# Fitting an antibody to a helix-turn-helix surface

This site poses a problem of mixed chemistry. Arginines and a lysine lie near acidic residues, glutamines and the nonpolar side chains of leucine and methionine, spread over helices and short loops. A binder that covers such a surface must compensate polar groups for the water they lose while matching its shape.

The target was a helix-turn-helix transcriptional regulator from Brevundimonas: MRSDAALFDERMAHLKAGRDVVLPVEVSRLVLNGATLPRALRKWRGLTQVQLAEMTGLAQSYLSELEAQEGKKGTAEAWTKIAQALDVPADWLARDDA

The starting binder was an antibody Fv: VH: EVQLVQSGAEVKKPGESLKISCKGSGYTSTTNFMGWVRQMPGKGLEWMGMILLSNSRAYYSEKFKVQVTISADKSISTAYLQWSSLKASDTAMYYCARGGRSGLINFAYWGQGTLVTVSS VL: DIVMTQTPLSLSVTPGQPASISCRSSQSLLDDDDETYLHWYLQKPGQSPQLLIYEVSKRESGVPDRFSGSGSGTDFTLKISRVEAEDVGVYYCMQVIQITLTFGQGTKVEIK

Predicted structure:
């Protein structure tokens, strides 16, 4: 059972990350400390970048660029593979194409 | 408290099929990998593969990829290891193991082992 | 797959004396976050393996402080400052940087 303080912190992290979805508290804390959302989700799942690359079939260098603060946008296909490998809803990683 | 309870010892003949199980209990949260580790008599530990219980996606050691199937039923927190046709060389102790709270696959929790004996 | 090589494969130690076990990986175990993904396990006679040290040097809960881990890149060491009778068993290192995990061959520690 999560406390009211933990739920509040989670909502504040979502607002700071510019998303309107509810994220796990640990992910929210990682984002508040400077991680990009995809990097925070990977670390929350306890995966190395090498492991995620192997799981998705994406090059590790490309994944590193996708996880960077000013990294590549990526394709919808790439983000779908990442979401599936991390076992998270795809809309947690949704990107605007405009 | 996390516990991993494995199915009982098996005595089989070559060519028979077998499915052994590992049931987790105690901790109810989140996605976890369940791994399978073989130990042949008098030998070291060999990682066979692991499965993410939440989506049943399995990953295998290249050595074991075509020899066994790893599956799961997340509704009962159970992973399975199965052979379609056992060989005498499959005689071994088989352990299941699960990652801990450290955020990496560190196999902090281990089952008691299932001894599989395959003989003519 | 990453090959993990342990030395020695067998070690006889007088009680109260130190022991040191080496583990070498065929590739770096460092990920992009500057963390290194190597663990140590102990299998006591007749028991399931147990986690001793994770991420090179972090002791698992309940592990005595006479156990310590060190190393970086491809070279890692487990040390026992004063070996006790209960420390008998086989010690394994394991890499967890790839999705295909691998153990070292094991180092059997015995009391003289």
């Amino acid at each position: 059972m999560r406390s009211d303080a933990a739920l509040f912190d989670e909502r504040m992290a979502h607002l700071k990350a510019g998303r309107d979805v509810v994220l796990p508290v640990e992910v929210s804390r990682l984002v508040l400390n400077g991680a990009t959302l995809p990097r925070a989700l990977r670390k929350w799942r306890g995966l190395t970048q090498v492991q995620l690359a192997e799981m998705t079939g994406l090059a590790q260098s490309y994944l590193s660029e996708l996880e960077a603060q000013e990294g590549k946008k990526g394709t919808a296909e790439a983000w779908t593979k990442i979401a599936q490998a991390l076992d998270v809803p795809a809309d947690w990683l949704a990107r605007d194409d405009a | 408290e996390v516990q991993l309870v494995q199915s009982g010892a098996e005595v089989k003949k070559p060519g028979e099929s077998l499915k052994i199980s590992c049931k987790g209990s105690g901790y109810t949260s989140t996605t976890n990998f369940m791994g399978w580790v073989r130990q042949m008599p008098g030998k070291g530990l060999e990682w066979m593969g692991m499965i993410l219980l939440s989506n049943s996606r399995a990953y295998y050691s290249e050595k074991f990829k075509v020899q066994v199937t790893i599956s799961a039923d997340k509704s009962i927190s159970t992973a399975y290891l199965q052979w379609s046709s056992l060989k005498a060389s499959d005689t071994a102790m088989y352990y299941c193991a699960r990652g801990g709270r450290s955020g990496l696959i560190n196999f902090a929790y281990w089952g008691q082992g299932t001894l599989v004996t395959v003989s003519s | 797959d990453i090959v993990m090589t342990q030395t020695p494969l067998s070690l006889s130690v007088t009680p109260g004396q130190p022991a040191s076990i080496s583990c070498r990986s065929s590739q770096s175990l460092l990920d992009d976050d500057d963390e290194t993904y190597l663990h140590w396990y102990l299998q006591k006679p007749g028991q399931s393996p147990q986690l001793l040290i994770y991420e090179v040097s972090k002791r698992e809960s309940g592990v005595p402080d006479r156990f310590s881990g060190s190393g970086s890149g491809t070279d890692f060491t487990l040390k026992i400052s004063r070996v006790e009778a209960e420390d008998v068993g086989v010690y394994y290192c394991m890499q967890v940087i790839q999705i295909t995990l691998t153990f070292g061959q094991g180092t059997k520690v015995e009391i003289k």

All structures and outcomes here were computed, with no binding measurement behind them. Each step edited the best design so far, called the template. Binder residues are marked heavy or light, and unmarked residues belong to the target. Numbering runs sequentially along each chain and follows no antibody scheme.

## Step 1: CDR-H1 and CDR-L1

Per the model, binding after heavy T31→E, light D31→N and light D32→S moved downward relative to the template.

Heavy T31 had hydrogen-bonded to target R45. In CDR-L1, light D31 had formed a salt bridge with R42, and light D32 with R39 and R42. The variant could not be placed reliably, so its contacts were unknown. Removing negative charge opposite arginines was a plausible cost, although no edit was isolated.

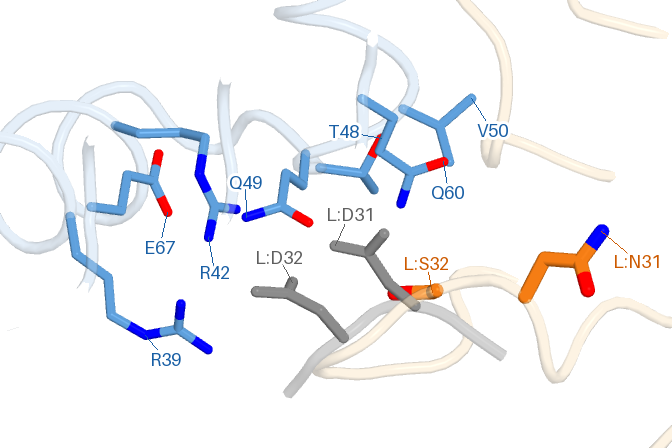
Light D31→N and D32→S are laid onto the earlier pose near target R39, R42 and Q49, with old side chains gray, new ones orange and target residues blue. These views use one predicted model apiece and draw its polar contacts as dashes; the text follows the consensus of the predictions, so the two can differ.

## Step 2: CDR-H2 and CDR-L1

The edits were heavy N55→Y, light D31→N and light Y37→T. Predicted affinity worsened sharply.

Heavy N55 in CDR-H2 had only grazed Q84 and D87, while light Y37 had rested against T48. No dependable pose emerged. Added bulk at the rim, the lost charge of light D31 and the missing ring beside T48 could each have contributed.

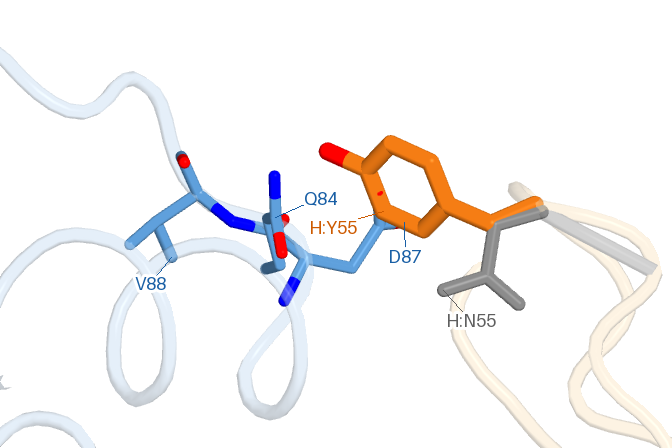
Heavy N55→Y is laid onto the earlier pose beside target Q84, D87 and V88.

## Step 3: CDR-L1

Modelled affinity for the target after light D31→I was reduced.

The aspartate had paired with R42, lain against T48 and Q49, and hydrogen-bonded to the Q49 backbone. Isoleucine kept only the T48 contact, and elsewhere heavy T31 lost its bond to R45. This lone edit suggested that the position suited a carboxylate, which can both balance an arginine and accept a backbone hydrogen bond.

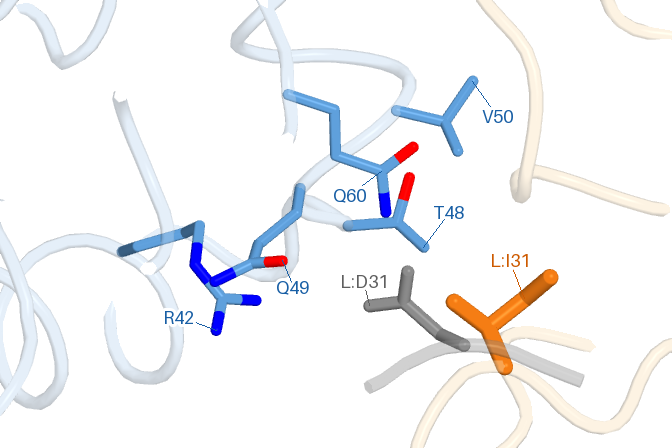
Light D31→I is shown with target R42, T48 and Q49.

## Step 4: CDR-L1 and CDR-L3

Benchmarked against the template, the variant with light D32→Y, D33→W and I97→N ranked far lower for predicted binding.

Light D32 had paired with R39 and R42, and light D33 with K43. In CDR-L3, light I97 had touched T48 and V50, with its backbone bonded to T48. The new pose was uncertain. Bulky aromatics probably matched the basic patch poorly, but their effect could not be separated from the asparagine's.

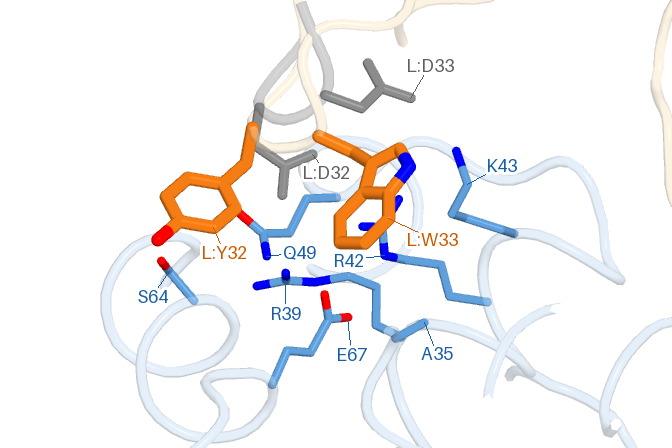
Light D32→Y and D33→W are shown with target R39, R42 and K43.

## Step 5: CDR-H3

After heavy L104→F, computed binding moved upward, and the variant replaced the starting design as the template.

Leucine had rested on G46. In a shifted pose, phenylalanine lay against R45, L47 and L86, and its backbone hydrogen-bonded to that of R45. The ring may have covered these leucines and the arginine's aliphatic stem well, but the shift also changed other contacts. Heavy S29 replaced heavy S54 in bonding to D87, and heavy L52 replaced heavy Y59 against M55.

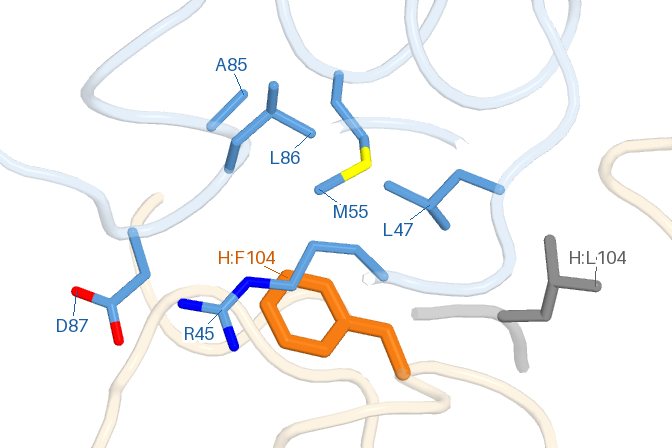
Heavy L104→F is shown near target R45, L47 and L86, with the old binder laid onto the new pose.

## Step 6: CDR-H2, CDR-H3 and CDR-L1

This step introduced heavy N55→V, heavy G103→D and light E35→W. Expected affinity worsened greatly.

Heavy N55 had brushed M55, heavy G103 had skimmed W44 and R45, and light E35 had formed a salt bridge with K43. Without a trustworthy pose, the cause remained open. Losing that ion pair and crowding a charge into a glycine's place were both candidates.

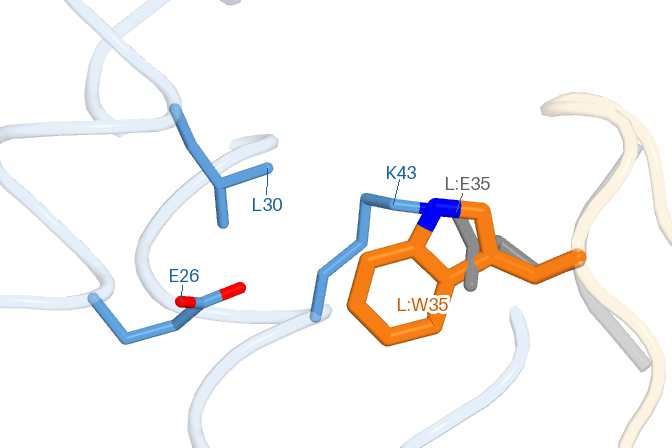
Light E35→W is shown with target E26, L30 and K43.

## Step 7: CDR-H2

Predicted affinity for the target after heavy N55→R was reduced.

Where asparagine had scarcely reached M55, arginine leaned on it and hydrogen-bonded to the E54 backbone. Heavy F104 also gained contact with M55. These additions did not explain the decline, though desolvating and immobilizing a long charged side chain can cost more than its contacts return.

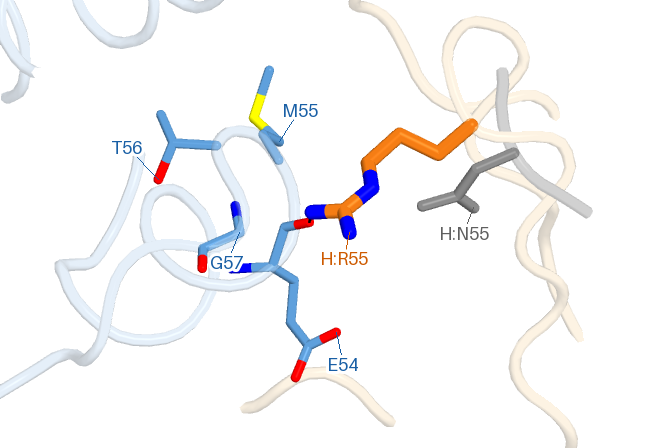
Heavy N55→R is shown with target E54, M55 and T56.

## Step 8: CDR-H2, CDR-L1 and CDR-L3

Against the template, the variant with heavy N55→R, light D32→E and light I99→L ranked about equally for modelled binding, and it was not kept.

This time heavy R55 found no lasting partner. Light D32 had only skirted Q49 and Q60 in this template, whereas the longer glutamate paired with R42, touched T48 and Q49, and bonded to the Q49 backbone. Light L99 kept the E54 contact and added Q51. The light edits may have offset a cost of the arginine.

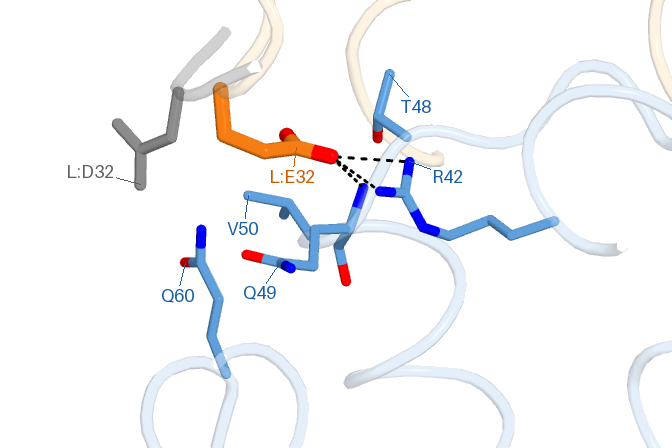
Light D32→E is shown with target R42, T48 and Q49.

## Step 9: CDR-H1, CDR-H3 and CDR-L1

Per the model, binding after heavy Y27→D, heavy F104→E and light Y37→H moved neither clearly up nor down, so the template stayed.

Heavy position 27 lost its faint contact with D87, and heavy E104 merely brushed R45. Light H37 kept T48 but gave up the tyrosine's contacts with G46 and L47. The pose shifted, letting heavy S54 bond to D87 and heavy N55 to the Q84 backbone. These bonds perhaps compensated, and in this arrangement the phenylalanine appeared dispensable.

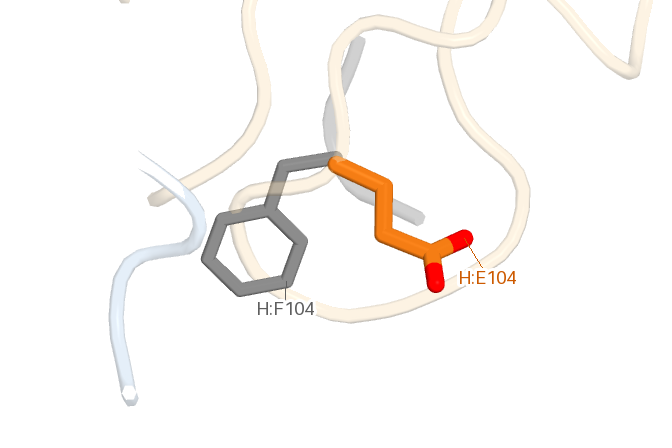
Heavy F104→E is shown with the old binder laid onto the new pose and no target residue near enough to draw.

## Step 10: CDR-H1, CDR-H3 and CDR-L1

Next came heavy T31→R, heavy S102→I and light E35→T. Computed affinity worsened.

Despite its complementary charge, heavy R31 touched D87 less than threonine had. Heavy I102 only grazed W44, whereas serine had also skimmed R45 and G46. Light T35 reduced the K43 salt bridge to a hydrogen bond. Light D31 and D32 regained salt bridges, however, so the contacts gave a mixed account.

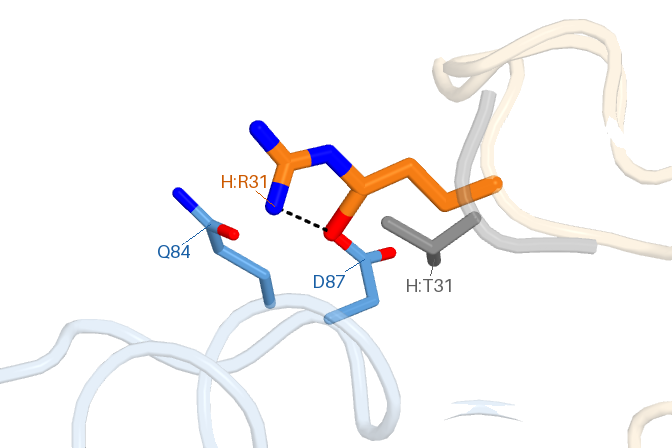
Heavy T31→R is shown near target Q84 and D87, with the old binder laid onto the new pose.

## Step 11: CDR-H1, CDR-H3 and CDR-L3

Predicted affinity after heavy T31→S, heavy G103→H and light I97→F was improved, and all three edits entered the template.

Heavy S31 stayed against D87 and added a hydrogen bond through its own backbone. Heavy H103 settled on G46, where the lack of a target side chain can let a ring approach. Light F97 preserved the T48 contacts. Elsewhere, light D31 paired with R42 and light D34 with K43. Closer fit and charge pairing may both have helped, but no single edit could be credited.

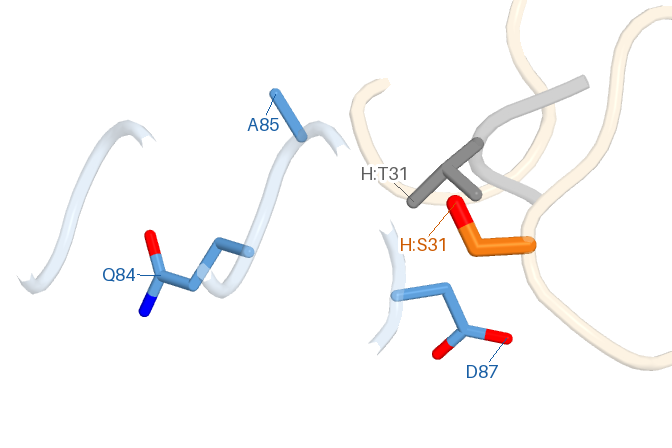
Heavy T31→S is shown with target Q84, A85 and D87.

## Step 12: CDR-H1 and CDR-H3

Compared with the template, the variant with heavy T30→R, S31→R and F104→W ranked about level for expected binding and was set aside.

Heavy R30 lost threonine's marginal contact with D87, and heavy R31 lost serine's backbone bond to it. Heavy W104 retained the backbone bond with R45 and lay against R45, A85, L86 and D87, giving up L47. The site seemed to accommodate a larger ring, while arginine again failed to pair with D87.

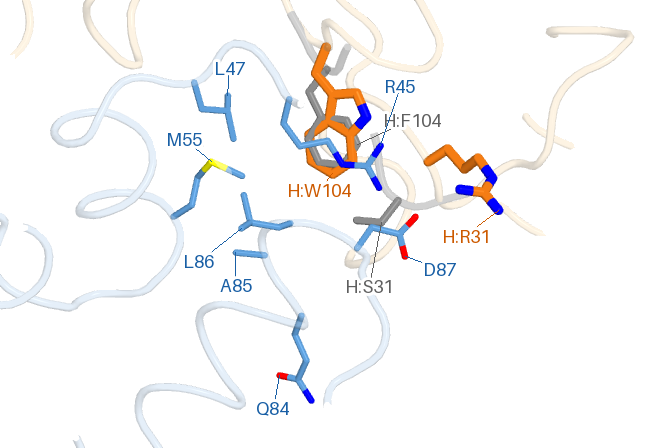
Heavy F104→W and S31→R are shown with target R45, A85, L86 and D87.

## Step 13: CDR-H2 and CDR-L3

After heavy L52→Y, light F97→L and light Q98→S, modelled binding moved upward, and this variant became the template.

Heavy L52 had hardly reached M55. Tyrosine fitted against M55 and A85 and hydrogen-bonded to the backbones of Q84 and A85, a setting suited to a nonpolar ring with a polar tip. Light L97 and S98 kept their main-chain bonds to T48 and Q51, respectively. Light D31 also regained its Q49 contacts, and light D32 its pairing with R42.

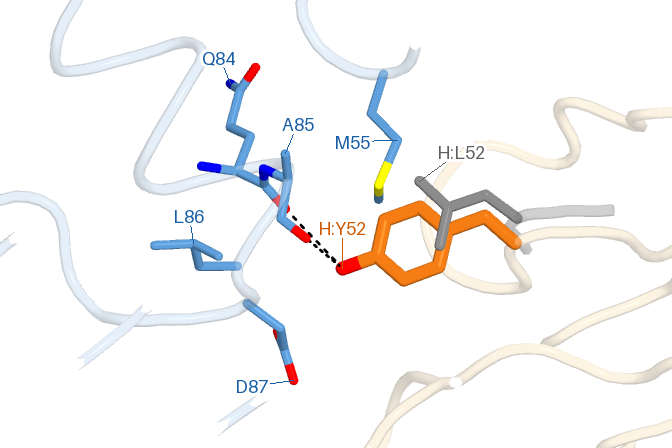
Heavy L52→Y is shown with target M55, Q84 and A85.

## Step 14: CDR-H2

The sole edit was heavy Y52→L. Predicted affinity worsened.

Leucine lost the bonds to the Q84 and A85 backbones and made only glancing contact with M55 and A85. Because the light edits stayed in place, this reversal isolated a contribution from the tyrosine, probably through its reach and its hydroxyl. The template kept heavy Y52.

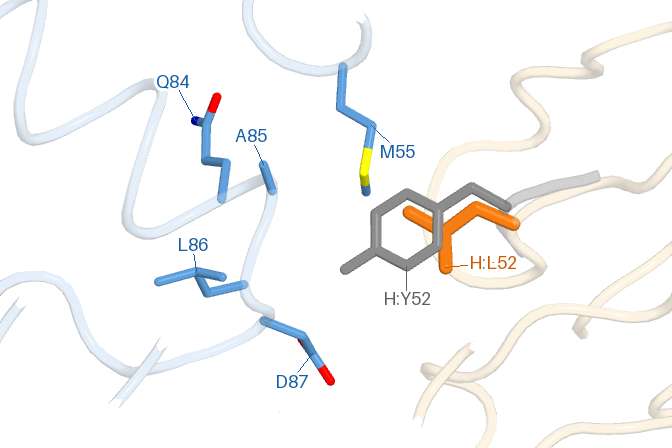
Heavy Y52→L is shown with target M55, Q84 and A85.

## Step 15: CDR-H2, CDR-H3 and CDR-L1

Computed affinity after heavy S54→N, heavy F104→T and light D31→S was reduced.

Heavy S54 had brushed Q84, and asparagine instead bonded to D87. Heavy T104, however, only skimmed G46, and light S31 held none of the aspartate's contacts. The pose shifted, and heavy Y52 lost M55 and its bonds to the target backbone. Together these losses probably outweighed the gain.

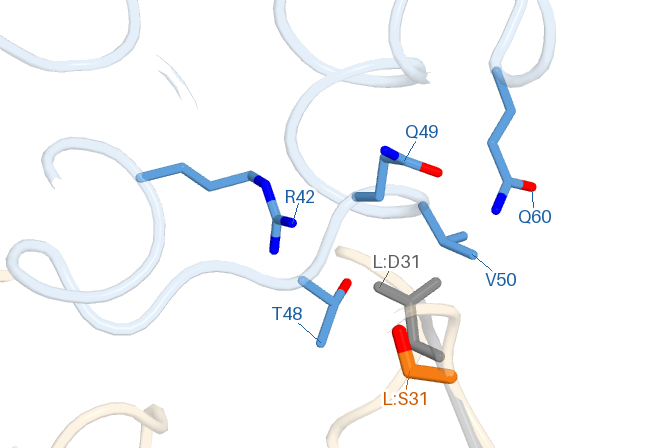
Light D31→S is shown with target R42, T48 and Q49.

## The resulting design

The best design came from step 13 and carried heavy T31→S, L52→Y, G103→H and L104→F, with light I97→L and Q98→S. Its predicted binding was far better than the starting design's, and its interface was modelled with confidence.

Its sequence was: VH: EVQLVQSGAEVKKPGESLKISCKGSGYTSTSNFMGWVRQMPGKGLEWMGMIYLSNSRAYYSEKFKVQVTISADKSISTAYLQWSSLKASDTAMYYCARGGRSHFINFAYWGQGTLVTVSS VL: DIVMTQTPLSLSVTPGQPASISCRSSQSLLDDDDETYLHWYLQKPGQSPQLLIYEVSKRESGVPDRFSGSGSGTDFTLKISRVEAEDVGVYYCMQVLSITLTFGQGTKVEIK

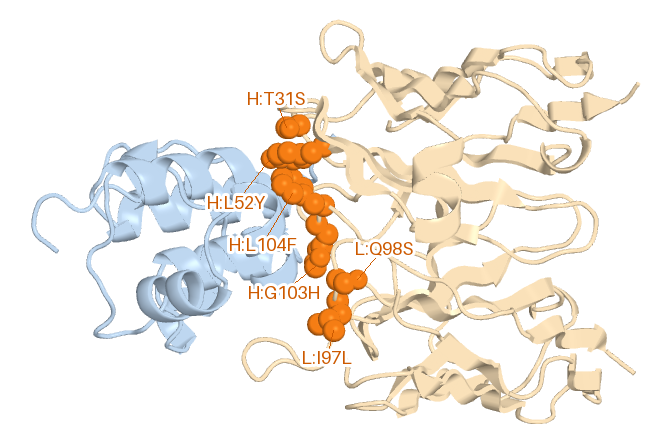
The whole final complex is shown with the target pale blue, the binder pale orange and the side chains that differ from the start as orange spheres.

## What this target wanted

The predictions favored an acidic CDR-L1 opposite target R39, R42 and K43. Aspartate at light 31 had the clearest support, and light D32 and D34 completed the charge pairing in the final pose. Every variant that removed an acid from this loop ranked lower, although most carried other edits too.

On the heavy chain, they favored tyrosine at 52, spanning M55 and the backbone at Q84 and A85. They also favored phenylalanine over leucine at heavy 104, against R45, L47 and L86. Tryptophan there, or glutamate in a shifted pose, held level alongside other edits. Heavy S31 beside D87 and heavy H103 over G46 were supported only as part of a group.

CDR-L3 held T48 and Q51 largely through the backbone of light 96 to 98, which apparently left some freedom in side-chain choice. Light Y37 covered T48, and light I99 lay against Q51 and E54.

The predictions discouraged replacing the CDR-L1 acids with neutral or bulky residues, and they discouraged arginine at heavy 55. Variants with arginine at heavy 30 or 31 brought no gain either, suggesting that a nearby opposite charge was not enough without the geometry to pair with it.